# Designing an antibody Fv against a pyridoxamine 5'-phosphate oxidase-like protein

Target, a pyridoxamine 5'-phosphate oxidase-like protein from Actinomycetospora: MLSPTTWTEIAPDDCEDLLRSCAHGRFLYTDRALPAIQPTRFQLEGSRLLFLAPPRLKIAQGHVFSFHVEADDAVWTVTAHGPVALQRPGPPQPRGRAGCRDTESFAVDPNEPLVLEIKLIVGHRIQRQAGSA

Starting Fv, numbered sequentially along each chain: VH: QVKLVESGGGVVQPGRSLRLSCEASGFMFKYAYLHWVRQAPGKGLEWVAVIKGPEGNTYYADSVKGRFTISRDNSKNTVFMQMDSLRAEDTAVYYCHRQSRLLDSSSSYWGQGTLVTVSS VL: DIQMTQSPSTLSASVGDRVTITCRASQFIGDDLAWYQQKPGKAPKLLIYKASSLKSGVPSRFSGSGSETHFTLTISSLQPDDVATYYCQETLTDFLTFGQGTKVEIK

The two are predicted to dock like this:
Amino acid sequence: MLSPTTWTEIAPDDCEDLLRSCAHGRFLYTDRALPAIQPTRFQLEGSRLLFLAPPRLKIAQGHVFSFHVEADDAVWTVTAHGPVALQRPGPPQPRGRAGCRDTESFAVDPNEPLVLEIKLIVGHRIQRQAGSA
Amino acid sequence: QVKLVESGGGVVQPGRSLRLSCEASGFMFKYAYLHWVRQAPGKGLEWVAVIKGPEGNTYYADSVKGRFTISRDNSKNTVFMQMDSLRAEDTAVYYCHRQSRLLDSSSSYWGQGTLVTVSS
Amino acid sequence: DIQMTQSPSTLSASVGDRVTITCRASQFIGDDLAWYQQKPGKAPKLLIYKASSLKSGVPSRFSGSGSETHFTLTISSLQPDDVATYYCQETLTDFLTFGQGTKVEIK
């Protein structure tokens, strides 16, 4: 039987600290119209998550994705949400878009460096009631 | 409500030591990155040190490396800075500081500061 | 090491003037830049985060712009309450490097 759990919200500043305490997480995306999860290492720089692309990823300008981390002992979770783009040092470049509309999606090769710009961060503490006989 | 309160400042001779404390409340202290930032009289803000949470890794400005040690006691929600081999140029108000960098948090928390004066 | 360079060091203007302070980063920092106001004897107060986002409760005459390595804080109409020293700060790294500061005075 599952034990009852209590979920309480974590303040956004605390969520940031929790996220920075982790080096591994899960990228949540869509693969052929289904939810998909890619475990991956990441770095946090400023307000951005940096990680490598999963297989069969499609992105478009403004598409919102999610990145999830949790405590090793499962006492808290944090999820960051925001648009994802290819990592781009330096000046803006055409993204192979001659003749493309800005809203069209495009496929990303596996392991291509990505940036998730954090626009929303939410977290919860997770407490389980004692239930042993 | 986040609160940071520094203490331990005072007047000391060059070459001596002082220990600063920063008592904190209102947030998940164990996971927080906490900073010391100093300001010499009439001068600008200078970042001095950070202690990361929860592993407690530390980083220092070159001007204090080898002389200052930042540490934390998570059971007391307190950050410390041990300042050894003090020099006249270390004279400053020392602030305990917590900075949020994400969009919606827009928060920057500072203590009131504690004055350290190093003079003969 | 990221260095942050502000200009000017001191600025005198009349009430109602448009005031512009610039900040240059030694490396690309995207929009991870904050602006602070500090009055004598007080801790710094956050005005702008993410280069251009105005903190709640800050008067709308303050605005921030720029990205990458060049940033600007603008006060559209200087008020007596705006006499202070202003600092930029990079928020990309865990080292939180500050600019040298710009002291703003009323003529």

All structures and effects described here come from computational prediction and may not reflect real binding.

## Heavy-chain A32Y, Y33G and S107V

This variant is predicted to lose much of its affinity relative to its parent, the starting design. In the parent, heavy-chain Tyr33 rests against target Arg20, while Ala32 and Ser107 graze target Asp17 and Asp13. The variant cannot be placed reliably on the target. Crowding at position 32 and loss of the ring at 33 are plausible causes, but cannot be separated. The parent stays.

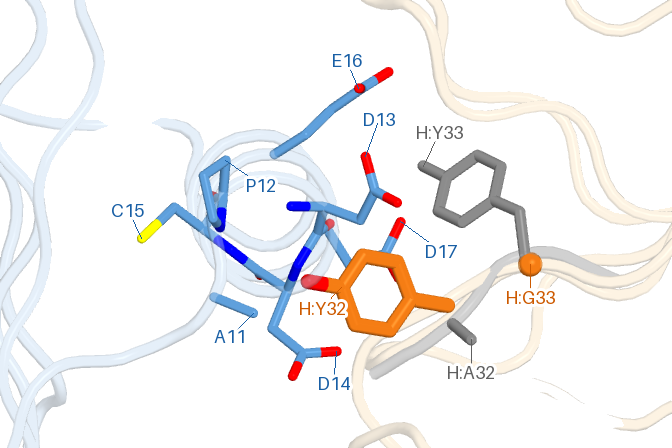
Heavy-chain A32Y and Y33G laid onto the parent's pose near target Ala11 to Asp17, with old side chains gray, new ones orange and target residues blue. These views use one predicted model apiece and draw its polar contacts as dashes; the description keeps to bonds found in a majority of the models.

## Heavy-chain E55G and R98K

For this variant, the modelled interface binds better. Heavy-chain Arg98 in CDR-H3 forms salt bridges with target Asp14 and Asp17 and a hydrogen bond to the Asp13 backbone. Lysine keeps only the Asp17 bridge. Position 55 makes no stable contact as either glutamate or glycine.

The contacts do not explain the gain, though removing a negative charge may help near this acidic helix. Both mutations pass into the new parent.

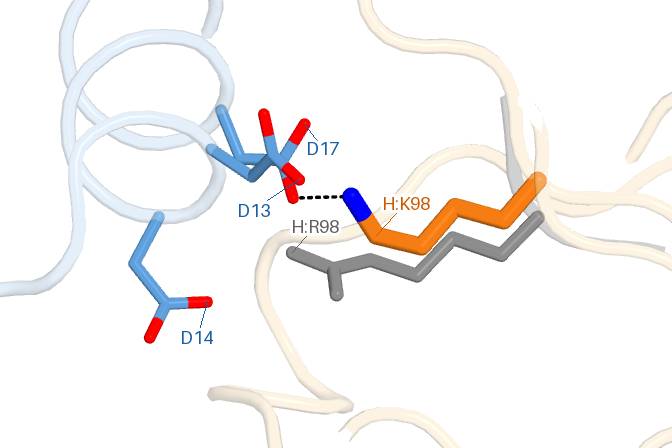
Heavy-chain R98K with target Asp13, Asp14 and Asp17.

## Heavy-chain Y31K and L103I

Compared with the parent, this variant is predicted to bind far worse. Heavy-chain Tyr31 in CDR-H1 lies against target Asp17 and Leu18, and Leu103 against target Lys119. After mutation, no dependable binding arrangement emerges. Lysine may cover Leu18 poorly compared with a flat ring, although the branched isoleucine could also disturb CDR-H3. Neither is kept.

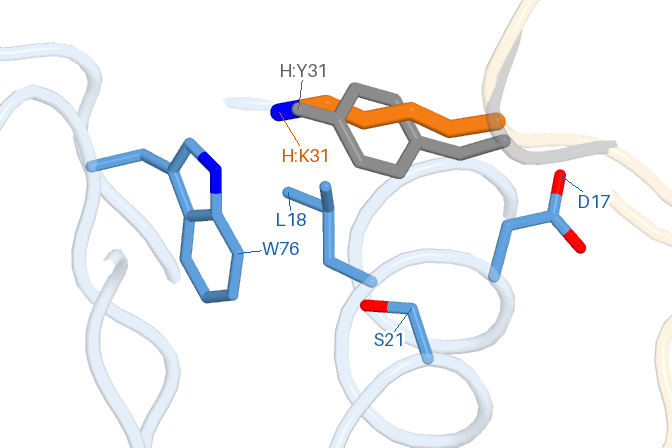
Heavy-chain Y31K laid onto the parent's pose beside target Asp17, Leu18, Ser21 and Trp76.

## Heavy-chain D104S, light-chain G30Y and T93S

What these mutations do, basically, is boost predicted binding. Light-chain Gly30 in CDR-L1 has no stable contact, whereas tyrosine reaches target Arg48. Aromatic rings are good partners for arginine's flat, charged group.

Heavy-chain Ser104 brushes target Pro12 and Lys119 to Ile121, where aspartate had no lasting contact, and neighboring Ser105 gains packing on target Asp13. Light-chain position 93 remains out of steady contact. The ring and the lost negative charge may both contribute, and all three mutations enter the parent.

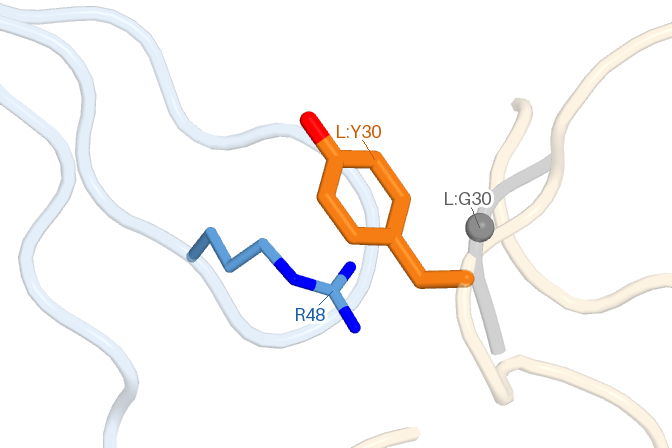
Light-chain G30Y with target Arg48.

## Heavy-chain L102D and light-chain L92T

This variant is expected to lose affinity. Heavy-chain Leu102 in CDR-H3 nestles among target Glu16, Ser47, Ile118 and Ile121. Aspartate only skims Glu16, probably because a carboxylate suits neither the isoleucines nor a neighboring acid.

At light-chain position 92, threonine retains leucine's packing on target Glu45 but loses the backbone hydrogen bond with Gly46. Heavy-chain Tyr31 gains contact with target Trp76, which evidently does not compensate. The parent is unchanged.

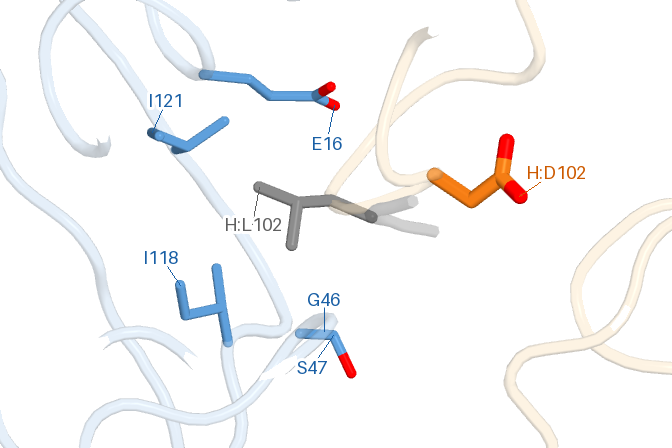
Heavy-chain L102D with target Glu16, Gly46, Ser47, Ile118 and Ile121.

## Heavy-chain S104K and S105T

Here the interface is predicted to bind about as well as before. Lys104 gives up serine's faint contacts, and Thr105 touches target Pro12 but no longer Asp13. The salt bridge between light-chain Asp94 and target Arg20 also disappears. These contacts seem to matter little, and the parent is retained.

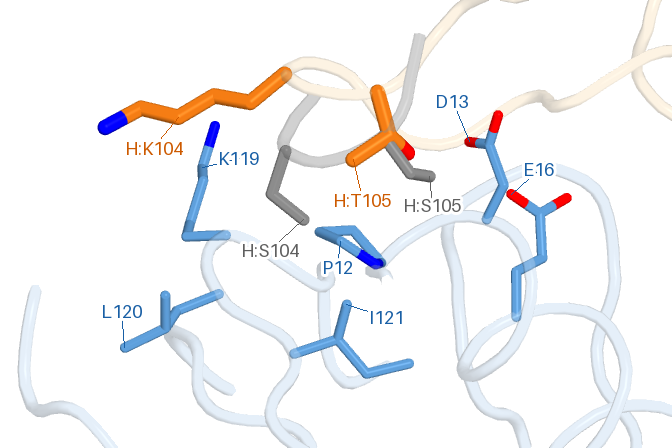
Heavy-chain S104K and S105T with target Pro12, Asp13, Glu16 and Lys119 to Ile121.

## Heavy-chain S104D and S107R, light-chain Y30G

Set against the parent, this variant's computed binding is worse. Two mutations restore starting residues: heavy-chain Asp104 loses serine's light contacts, and light-chain Gly30 leaves target Arg48 without its aromatic partner. Heavy-chain Ser107 hydrogen-bonds to target Asp13 in the parent, but arginine hardly reaches it despite the complementary charge.

The result fits the earlier gain from Ser104 and Tyr30, though S107R may share the blame. The variant is dropped.

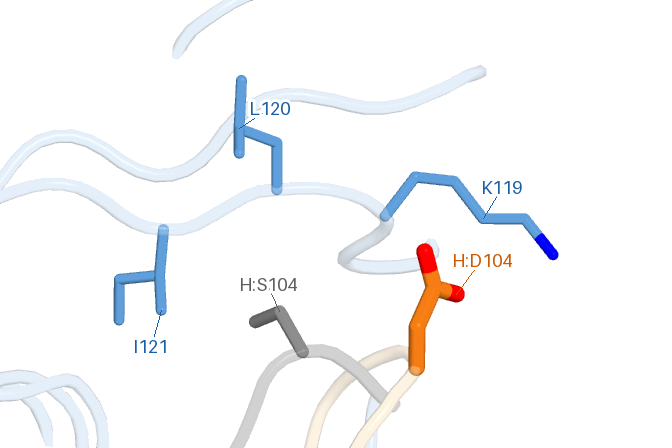
Heavy-chain S104D with target Lys119, Leu120 and Ile121.

## Heavy-chain A32P and light-chain D32L

The predicted effect of this pair is to reduce binding. Light-chain Asp32 forms a salt bridge with target Arg48, whereas leucine leans on target Gly46. Light-chain Asp31 loses its Arg48 bridge too, although Tyr30 gains a hydrogen bond there.

Heavy-chain Pro32 sits more closely against target Asp17 than alanine does, while Pro54 leaves target Ser21. Losing both acidic partners of Arg48 is a likely cost, but proline may also strain CDR-H1. The parent stands.

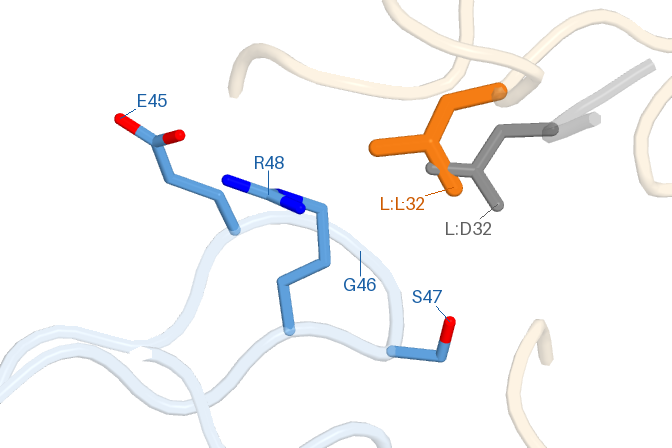
Light-chain D32L with target Glu45, Gly46, Ser47 and Arg48.

## Heavy-chain L102A and light-chain Y30G

The model expects this variant to lose affinity. Heavy-chain Ala102 makes a backbone hydrogen bond to target Glu16 and touches Pro12 and Asp13, but lacks leucine's packing on Ile118 and Ile121. Light-chain Gly30 has only a glancing contact with target Arg48, in place of the ring's packing. Both mutations remove packing surface, so either could account for the decline. Neither is carried forward.

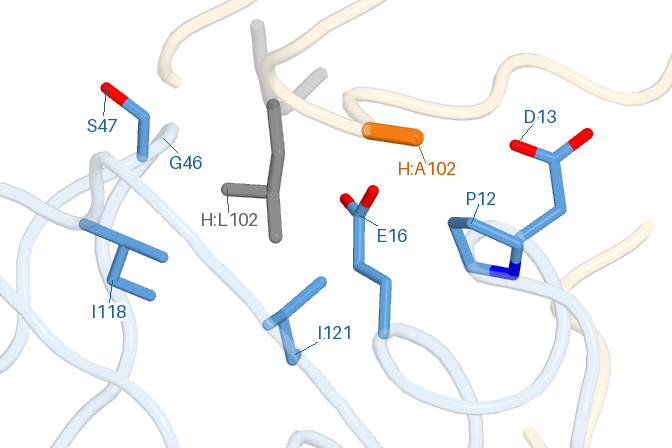
Heavy-chain L102A with target Pro12, Asp13, Glu16, Gly46, Ser47, Ile118 and Ile121.

## Heavy-chain P54T and L102V, light-chain L92K

For this variant, the modelled interface binds much like the parent's. Heavy-chain Val102 loses target Ser47 and Ile121, but still packs against Glu16 and Ile118 and hydrogen-bonds to Glu16 through its backbone. Together with the aspartate and alanine variants, this suggests that position 102 needs a nonpolar side chain large enough to reach Ile118.

Light-chain Lys92 preserves both the packing on target Glu45 and the backbone bond with Gly46. Heavy-chain Thr54 touches target Ser21 more lightly than proline does. With no clear gain, the parent remains.

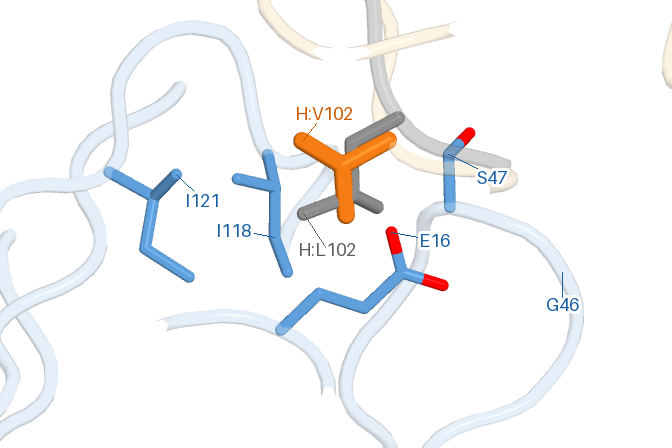
Heavy-chain L102V with target Glu16, Gly46, Ser47, Ile118 and Ile121.

## Heavy-chain S100G and L103P

Relative to the parent, this variant's binding is predicted to be better. Gly100 surrenders serine's hydrogen bond to target Asp13 and just grazes Glu16. Position 103 trades a faint contact with target Lys119 for faint ones with Ser47 and Ile118. Elsewhere, heavy-chain Tyr33 gains a hydrogen bond to the backbone of target Arg20, while light-chain Asp94 loses its bridge to that residue.

The mutated residues' contacts explain little. Glycine allows unusual backbone angles and proline restricts them, so together they may settle CDR-H3 into a better shape. This variant becomes the parent.

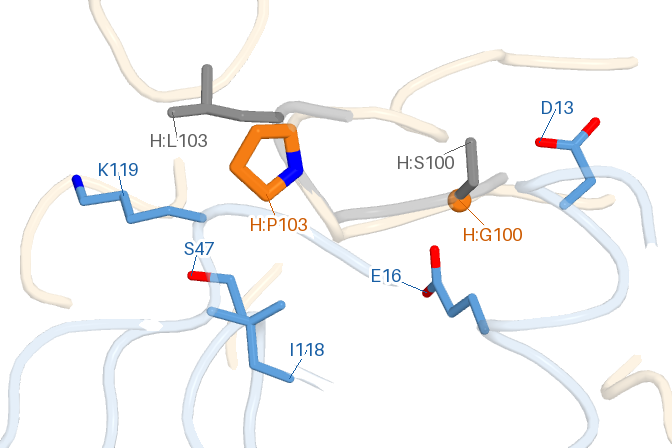
Heavy-chain S100G and L103P with target Asp13, Glu16, Ser47, Ile118 and Lys119.

## Heavy-chain Y33W and R101Y

What this pair does, according to the prediction, is weaken binding. Trp33 still lies against target Arg20 but lacks tyrosine's hydroxyl and loses the bond to its backbone.

Tyr101 removes the like-charge pairing of heavy-chain Arg101 with target Arg20 and keeps the backbone bond to Glu16. However, it loses contact with target Gly46, and light-chain Leu92 loses its backbone bond there too. Relieving an apparent repulsion need not help when other contacts suffer. The parent is kept.

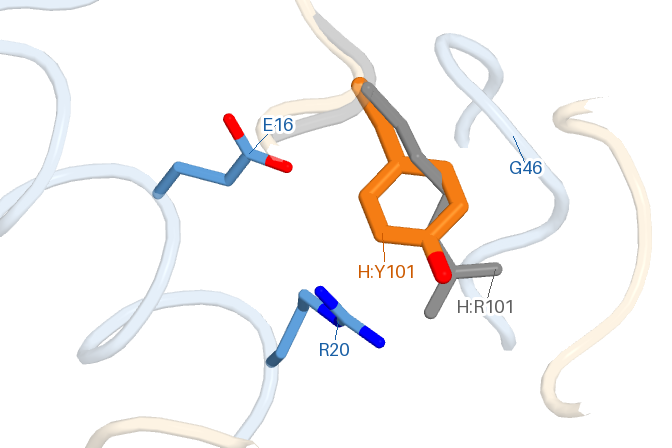
Heavy-chain R101Y with target Glu16, Arg20 and Gly46.

## Heavy-chain Y33N, P103L and S105K

This variant is predicted to lose affinity. Asn33 scarcely reaches target Arg20, giving up tyrosine's packing and hydrogen bond. Ser105 in the parent touches target Pro12 and Asp13 and hydrogen-bonds to Glu16, while lysine holds no stable contact.

Restored Leu103 packs against target Ile121, exceeding proline's light contacts, but may undo a helpful loop shape. No single cause is isolated, and the variant is set aside.

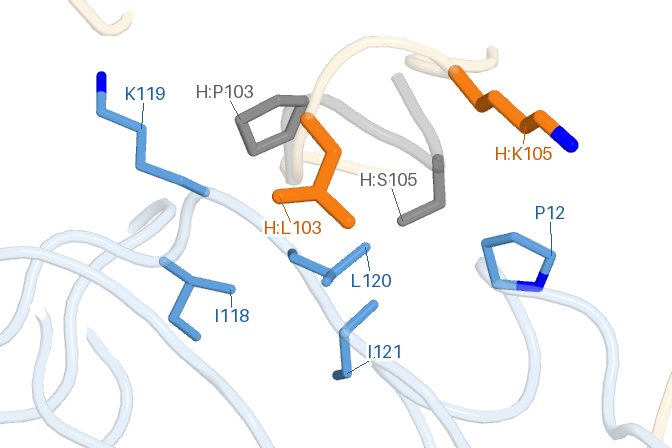
Heavy-chain P103L and S105K with target Pro12 and Ile118 to Ile121, the parent laid onto the variant's pose.

## Heavy-chain A32Y and light-chain T91S

For this variant, the computed interface binds far worse. Heavy-chain Tyr32 exchanges alanine's slight contact with target Asp17 for a hydrogen bond to Asp14. CDR-H1 contacts rearrange, and heavy-chain Met28 loses its own backbone bond to Asp14. Heavy-chain Arg101 also leaves target Gly46, which light-chain position 91 merely brushes before and after.

Both variants containing A32Y fall sharply, suggesting that the ring is too bulky here, though it is never tested alone. The parent stays.

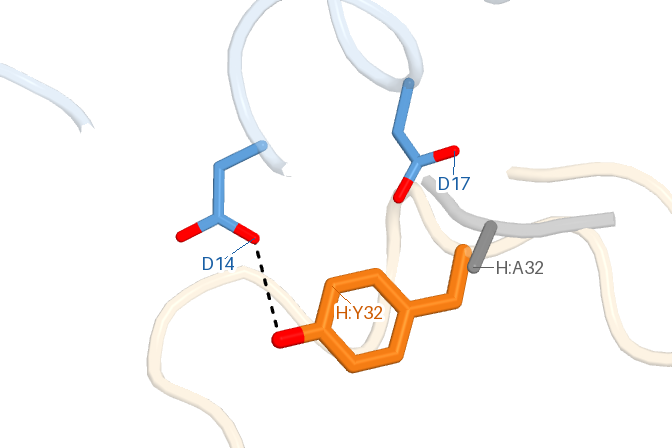
Heavy-chain A32Y with target Asp14 and Asp17.

## The final design

The best design carries heavy-chain E55G, R98K, S100G, L103P and D104S, with light-chain G30Y and T93S. It is predicted to bind far better than the starting Fv, with a confidently modelled interface.

Final sequences: VH: QVKLVESGGGVVQPGRSLRLSCEASGFMFKYAYLHWVRQAPGKGLEWVAVIKGPGGNTYYADSVKGRFTISRDNSKNTVFMQMDSLRAEDTAVYYCHKQGRLPSSSSSYWGQGTLVTVSS VL: DIQMTQSPSTLSASVGDRVTITCRASQFIYDDLAWYQQKPGKAPKLLIYKASSLKSGVPSRFSGSGSETHFTLTISSLQPDDVATYYCQETLSDFLTFGQGTKVEIK

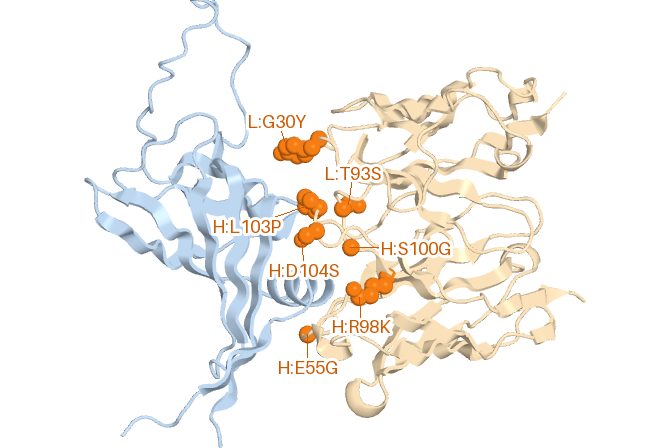
The whole final complex, with the target pale blue, the binder pale orange and side chains that differ from the start as orange spheres.

## What this target wants from a binder

Because every variant combines mutations, these preferences are inferences. Along the target helix from Pro12 to Ser21, the predictions favor heavy-chain Lys98 paired with Asp17, Tyr31 over Leu18, and Tyr33 on Arg20, with a small alanine at position 32. Heavy-chain Met28, Ser105 and Tyr109 add hydrogen bonds to the helix's acidic residues.

At target Ile118, they favor leucine or valine at heavy-chain position 102, in a loop containing Gly100, Arg101, Pro103 and a nonacidic residue at 104. Around target Arg48, they favor light-chain Tyr30, Asp31 and Asp32. Nearby, light-chain Lys50 pairs with target Glu117, and leucine or lysine at light-chain 92 maintains the backbone bond with Gly46.

The predictions argue against bulk at heavy-chain position 32, replacing the tyrosines on either side of it, placing aspartate or alanine at heavy-chain 102, and stripping target Arg48 of its aromatic and acidic partners.